# Tuning a nanobody against arsenate reductase, one swap at a time

The target was arsenate reductase (glutaredoxin) from Bacteroidota: MMIQILHNNRCSKSRCALQYLENEHIAHQVIPYLENPLNKEELRELINKLGITPEALVRKNEAVYKEHYQDKTFSDEEWISILTENPILIERPIVIKGNKAVIGRPLETVVELLKA

The starting binder was a nanobody (VHH): QVQLQESGGGLVQAGGSLRLSCAASERTDNIWYMGWFRQGPGKEREFAAAISWILGTTYYADSVKGRFTISRDNDKNTVYLQMNSLKPDDTAVYYCAAQPIENRYDYSDERGYAYWGQGTQVTVSS

Predicted complex (target, then binder):
Amino acid sequence: MMIQILHNNRCSKSRCALQYLENEHIAHQVIPYLENPLNKEELRELINKLGITPEALVRKNEAVYKEHYQDKTFSDEEWISILTENPILIERPIVIKGNKAVIGRPLETVVELLKA
Amino acid sequence: QVQLQESGGGLVQAGGSLRLSCAASERTDNIWYMGWFRQGPGKEREFAAAISWILGTTYYADSVKGRFTISRDNDKNTVYLQMNSLKPDDTAVYYCAAQPIENRYDYSDERGYAYWGQGTQVTVSS
């Protein structure tokens, strides 16, 4: 089953996960989600594979979060719209195996996904 | 580069079914969508269906929604278009196409599709 990774080369955790896949000779596709953002339907499917709330995917240390979304309450659908419009807010890396996905923080989550 | 080869076209009576296949090359290019476009006699080529290569999300033109089903076999690098309840208006050359990640357009916009098959004829008789 083909493995996909949402990857940001500027992120050390993302590079760590990618290096693990390379070192283990696991065939994979890299998704440069910042340059080629997911649409809403694709993001919903990703969140379903992750099994988390949309808010749990949000990076709260980003400037755009602090300027526009901090101290406000949003529904799941509103968070999906916000993440679609602001892909930098999406936590990374994300590793996808079939109908399941994990946030690769720590790396052990990726190792466990690939064993299943 | 990605090479695409269609199969499964042919002649069918109205109300019948056909299944088109599109085999992609072994190369692991960064493909975002695989899609089917069609061109009927005297018409411009139009979008029919697409599937996200990665996430499996499916998209359909209104004219085929509910009758056509696009699917992917990850093990075979193959995309299928199951066409049911066929009508004479479905008569067209059907093209398989692939949109690479670096050339991102909407799933229905043929300008985003850099790789195209040769096309396979589907003829639906009354």

Numbering runs sequentially along each chain and follows no antibody scheme. All structures and binding outcomes here were computed, and none was measured.

The site on the target combined a charged helical stretch (Glu41, Glu42, Glu45, Lys49), strand residues including Gln4 and Ile31, and a loop containing Pro32 and Asn36 through Asn39.

In the starting model, the binder's Tyr33 and Tyr59 hydrogen-bonded to target Glu42, and its Arg104 formed a salt bridge with the same carboxylate. Binder residues Trp32, Ile54, Leu55 and Thr57 supplied packing, while Ile101 and Arg104 hydrogen-bonded to the target loop. Each variant was built on and compared with the best design so far, called the reference.

## 1. Y33K

Predicted engagement of the target by the Y33K variant waned. Tyr33, in CDR1, had hydrogen-bonded to target Glu42, whereas the lysine variant could not be placed reliably. Although lysine can pair with glutamate, its flexible chain was apparently no substitute for a hydroxyl held on a rigid ring. Tyrosine stayed.

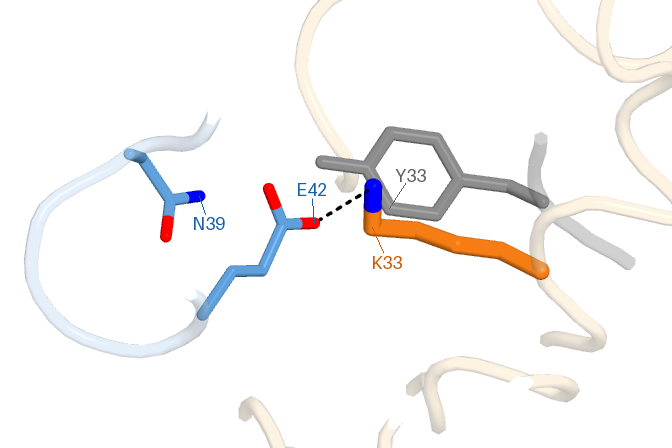
Y33K is shown with target Asn39 and Glu42, the old side chain in gray, the new in orange and target residues in blue. Here and below, any dashes link polar atoms that lie close in one sampled model; only those that persist from model to model count as bonds in the text.

## 2. N30Q

Bearing the N30Q swap, the binder was predicted to bind with about the same strength. Asn30, in CDR1, had made no lasting contact, and the longer glutamine reached the backbone of target Val30 with a hydrogen bond. Such a bond may only repay the cost of displacing water and ordering a side chain. The swap was not kept.

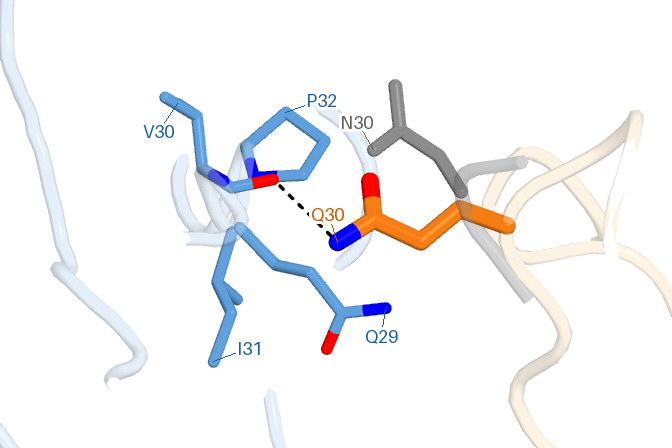
N30Q is shown with target Gln29, Val30, Ile31 and Pro32.

## 3. E102V

With E102V, the binder was expected to bind more tightly. Glu102, in CDR3, had only grazed target Asn36, and valine made no consistent contact, so direct interactions did not explain the gain. Removing a negative charge may have helped at a site bearing several glutamates. This variant became the reference.

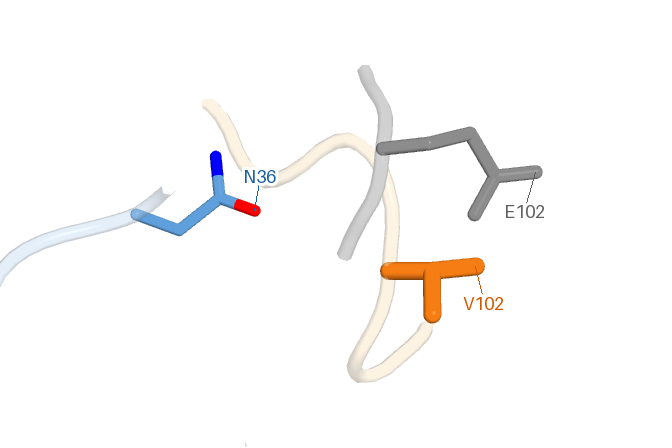
E102V is shown with target Asn36.

## 4. I54L

Modelled engagement by the I54L variant fell sharply. Ile54, in CDR2, had rested against target Gln4, but with leucine no dependable binding arrangement emerged. The two residues are isomers of similar hydrophobicity, which suggests that isoleucine's shape, branched close to the backbone, mattered here. Isoleucine was retained.

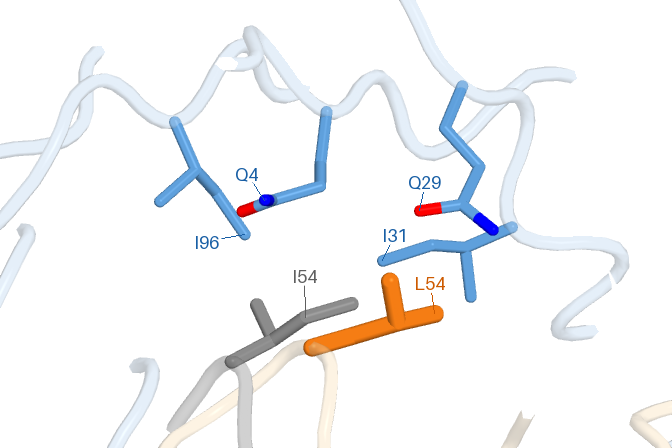
I54L is shown with target Gln4, Gln29, Ile31 and Ile96.

## 5. R104L

Carrying R104L, the binder was predicted to bind far less strongly. In the reference, CDR3 residue Arg104 lay against target Asn36 and hydrogen-bonded to its backbone. The variant's position on the target was uncertain. Leucine is shorter and its side chain cannot donate hydrogen bonds, so it probably lost this hold on the loop. The swap was discarded.

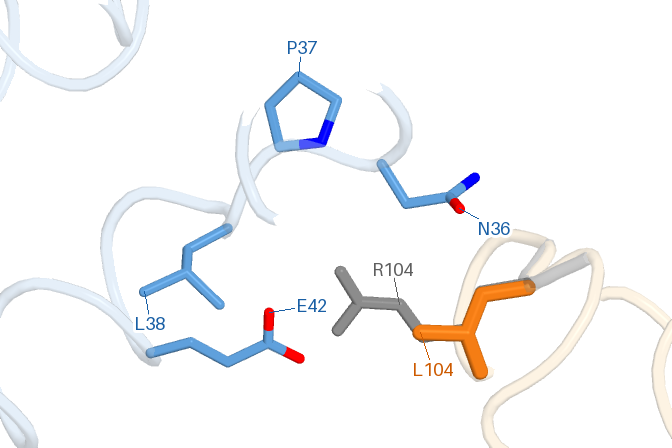
R104L is laid onto the earlier design's pose, with target Asn36, Pro37, Leu38 and Glu42.

## 6. T57V

With T57V, much tighter binding was expected. Thr57, in CDR2, had leaned only on target Glu41, while valine also met Glu42 and Glu45. The swap trades a hydroxyl for a methyl with little change in shape. That methyl plausibly suited the carbon stems of the glutamates, which offer nonpolar surface even on an acidic helix. T57V joined E102V in the reference.

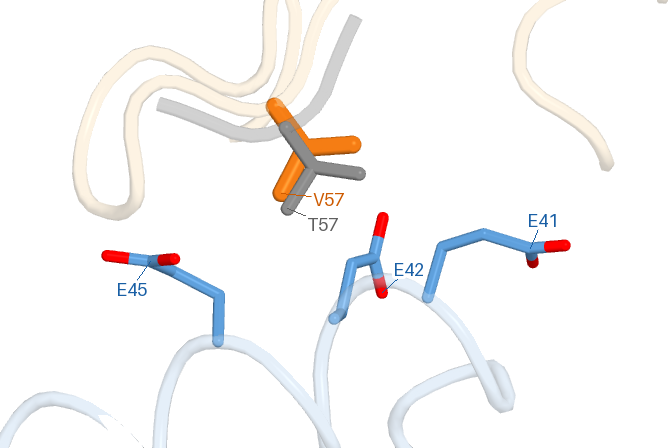
T57V is shown with target Glu41, Glu42 and Glu45.

## 7. I101V

Computed engagement by the I101V variant weakened. Ile101, in CDR3, had touched target Gln29 and Pro32, and the shorter valine kept only Pro32. Binder Asp29 also lost its backbone hydrogen bond to target Gln29, although binder Arg104 gained a salt bridge with target Glu42. The loss of reach seemed to outweigh that gain, and isoleucine stayed.

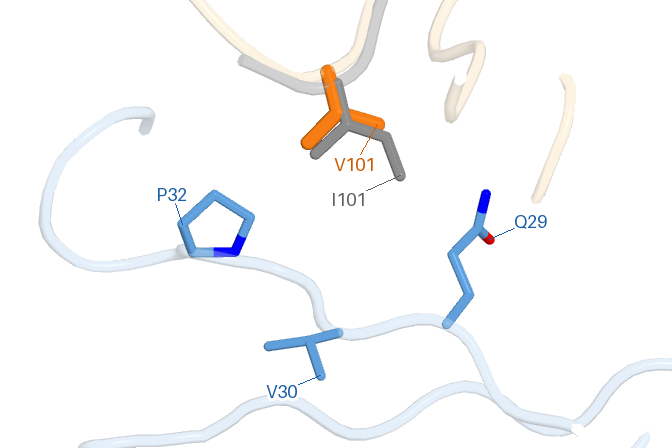
I101V is shown with target Gln29, Val30 and Pro32.

## 8. S52N

Bearing S52N, the binder was predicted to bind more strongly. Ser52, in CDR2, had no regular partner, whereas asparagine hydrogen-bonded to target Glu42. Elsewhere, binder Trp32 lost a hydrogen bond to that glutamate, and binder Ile54 and Ile101 lost packing against target Ile31 and Pro32, respectively. An amide long enough to reach the carboxylate was apparently worth these losses. The swap was carried forward.

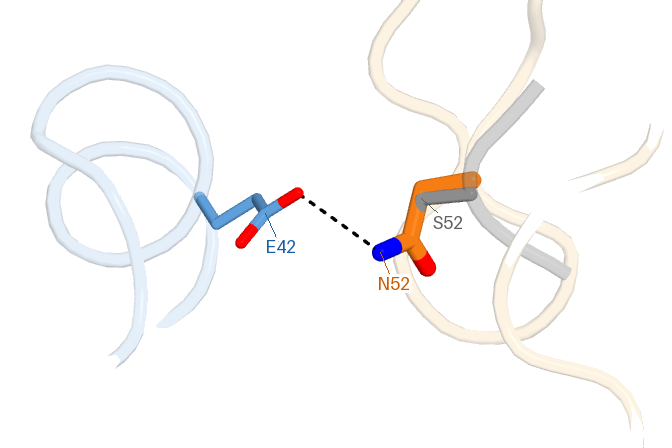
S52N is shown with target Glu42.

## 9. E110L

With E110L, the binder was expected to bind about as tightly. Neither glutamate nor leucine at this CDR3 position stayed in touch with the target. Set beside E102V, this suggested that removing a negative charge did not help everywhere, and that nearness to the site mattered. The reference was unchanged.

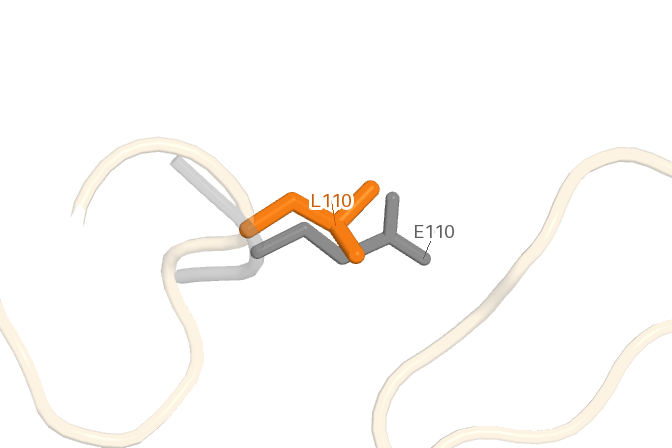
E110L is shown with no target residue close enough to draw.

## 10. V102T

Predicted engagement by the V102T variant persisted essentially unchanged. In the current reference, CDR3 residue Val102 sat against target Pro32. Threonine only brushed Pro32 and Asn36, while binder Ile54 regained contact with target Ile31. Tolerance of a hydroxyl fitted the idea that the earlier gain here owed more to lost charge than to added hydrophobicity. Valine stayed.

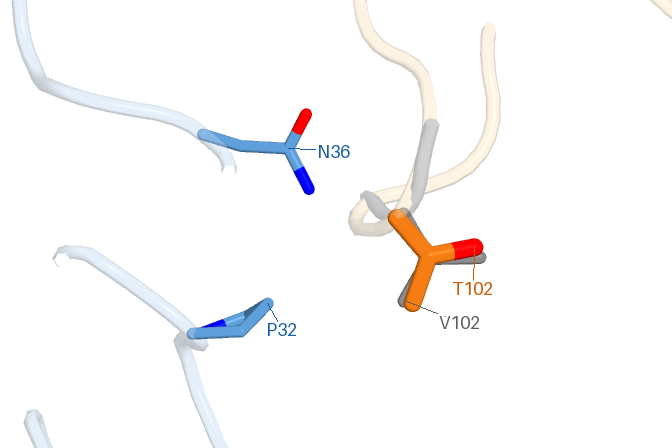
V102T is shown with target Pro32 and Asn36.

## 11. L55R

Carrying L55R, the binder was computed to bind far less strongly. Leu55, in CDR2, had nestled against target Glu42 and Lys49, and arginine yielded no trustworthy complex. Despite the nearby glutamates, a charged group may have been costly to bury here, particularly beside the positive Lys49. The swap was dropped.

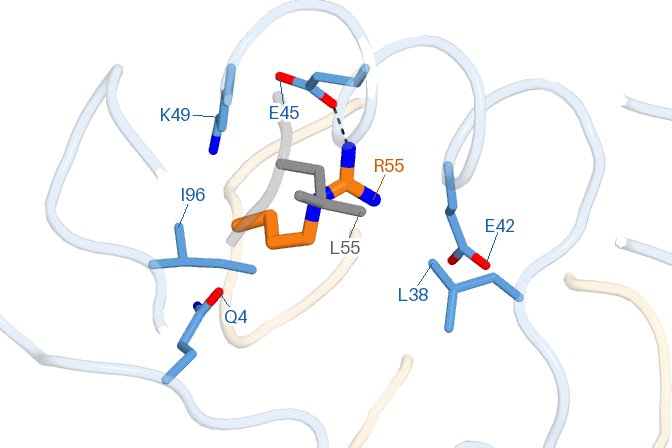
L55R is shown with target Gln4, Leu38, Glu42, Glu45, Lys49 and Ile96.

## 12. L55I

With L55I, the binder was expected to bind less tightly. Isoleucine kept leucine's contact with target Glu42 but exchanged Lys49 for Glu45, and binder Asn52 gained packing against Glu42. Hydrophobicity alone was evidently insufficient, perhaps because branching nearer the backbone limited the side chain's reach along the helix. Leucine remained.

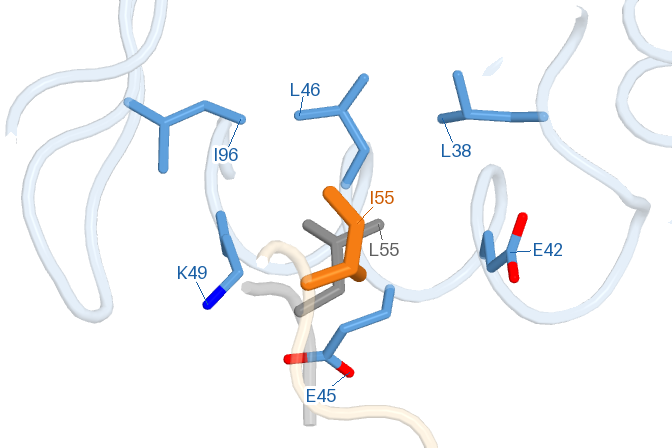
L55I is shown with target Leu38, Glu42, Glu45, Leu46, Lys49 and Ile96.

## 13. L55F

Modelled engagement by the L55F variant held roughly steady. Phenylalanine preserved the contacts with target Glu42 and Lys49 and added Leu38, Glu45, Leu46 and Ile96, reaching hydrophobic residues beside the charged ones. The contacts did not explain why this broader packing brought no predicted advantage. The reference kept leucine.

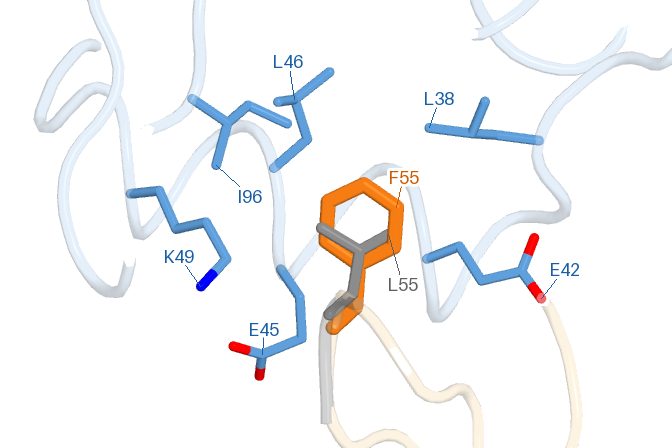
L55F is shown with target Leu38, Glu42, Glu45, Leu46, Lys49 and Ile96.

## 14. I101L

Bearing I101L, the binder was predicted to bind with similar strength. CDR3 residue Ile101 by now rested on target Ile31, while leucine made only glancing contacts with Gln29, Val30, Pro32 and Asn36. Since the smaller valine had fared worse, size may have counted for more than branching here. The swap was not adopted.

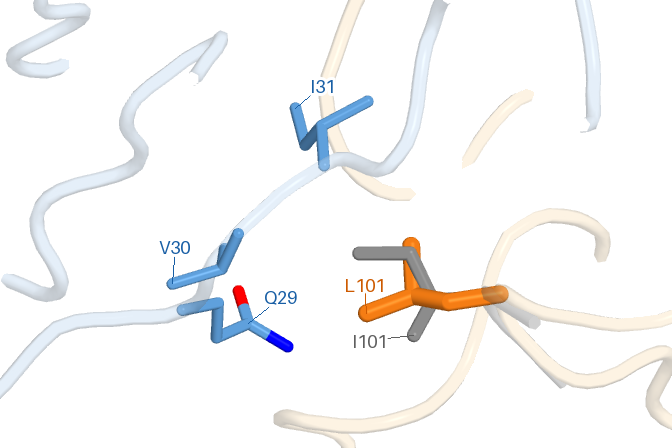
I101L is shown with target Gln29, Val30 and Ile31.

## 15. I54R

With I54R, much weaker binding was expected. Ile54 had still packed against target Gln4, and the arginine variant found no convincing placement. Both a close isomer and a long, charged residue had now fared badly at this CDR2 position, pointing to a need for a compact, specifically shaped side chain against the strand. Isoleucine stayed.

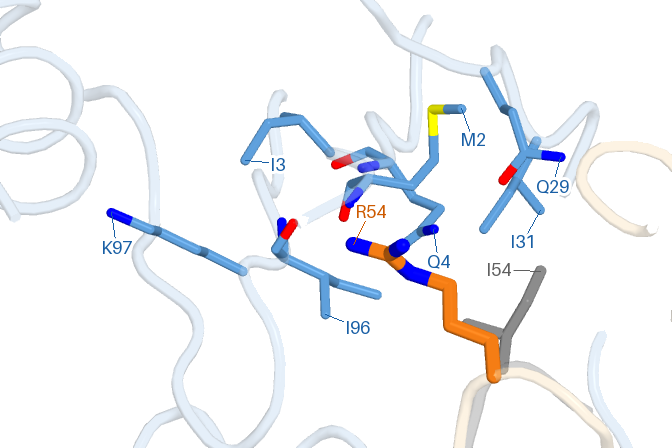
I54R is laid onto the earlier design's pose, with target residues including Gln4, Gln29, Ile31 and Ile96.

## 16. L55Q

Predicted engagement by the L55Q variant dropped steeply. Leucine's packing against target Glu42 and Lys49 gave way to a complex too uncertain to interpret. Glutamine is neutral, so charge could not be the whole problem at position 55. Taken together, the swaps there suggested a preference for a nonpolar side chain that branches farther out than isoleucine. Leucine was retained.

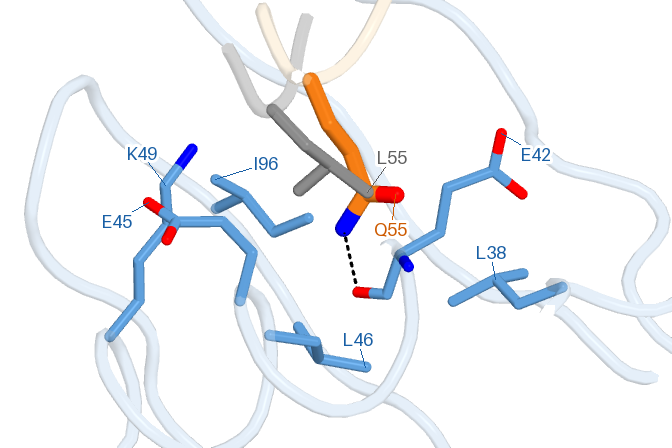
L55Q is shown with target Leu38, Glu42, Glu45, Leu46, Lys49 and Ile96.

## 17. Y33L

Carrying Y33L, the binder was predicted to bind far less strongly. CDR1 residue Tyr33 had both hydrogen-bonded to and pressed against target Glu42, while leucine made no sustained contact. Binder Trp32 regained its hydrogen bond to Glu42, apparently without compensating. As with lysine, the likely problem was losing the ring and its hydroxyl. The reference stood.

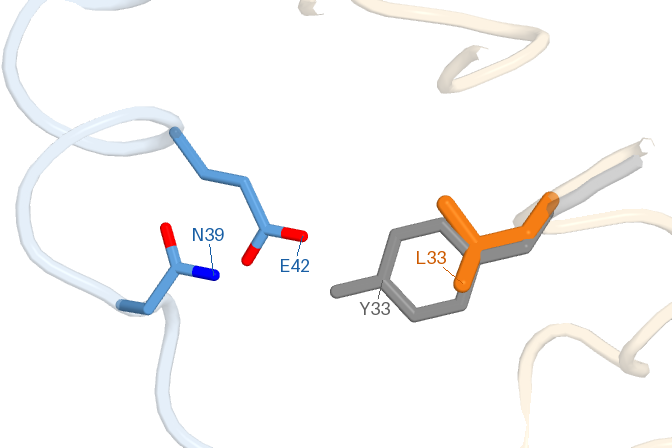
Y33L is shown with target Asn39 and Glu42.

## The final design

The best design combined E102V, T57V and S52N: QVQLQESGGGLVQAGGSLRLSCAASERTDNIWYMGWFRQGPGKEREFAAAINWILGVTYYADSVKGRFTISRDNDKNTVYLQMNSLKPDDTAVYYCAAQPIVNRYDYSDERGYAYWGQGTQVTVSS

It was predicted to bind far better than the starting nanobody, and its interface was modelled with confidence.

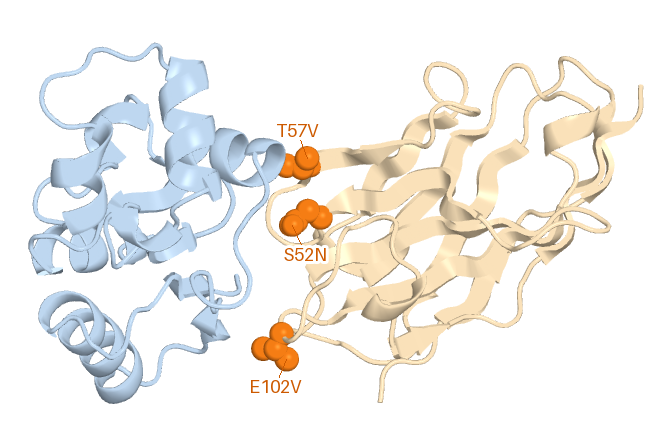
The whole final complex is shown with the target in pale blue, the binder in pale orange and the side chains changed by S52N, T57V and E102V as orange spheres.

## What this target wants from a binder

The predictions favored neutral hydrogen-bond donors around target Glu42, supplied by binder Tyr33, Asn52 and Tyr59. They also favored nonpolar packing along the same helix, with valine at binder position 57 and leucine or phenylalanine at 55. Binder Trp32 covered target Ile31, Leu38 and Glu42, although neither it nor Tyr59 was varied.

Toward the strands, the models preferred isoleucine at binder position 54 and isoleucine or leucine at 101. At the loop, they favored binder Arg104, which reached the backbone of target Asn36, and a small uncharged residue, valine or threonine, at 102.

The predictions argued against polar or charged residues at 55, a shorter side chain at 101, and giving up Tyr33 or Arg104. Introducing positive charge at 33, 54 or 55 was unfavorable despite the target's glutamates, and even exchanging leucine and isoleucine was costly at 54 and 55. Extra contacts alone, as with N30Q and L55F, did not ensure stronger predicted binding.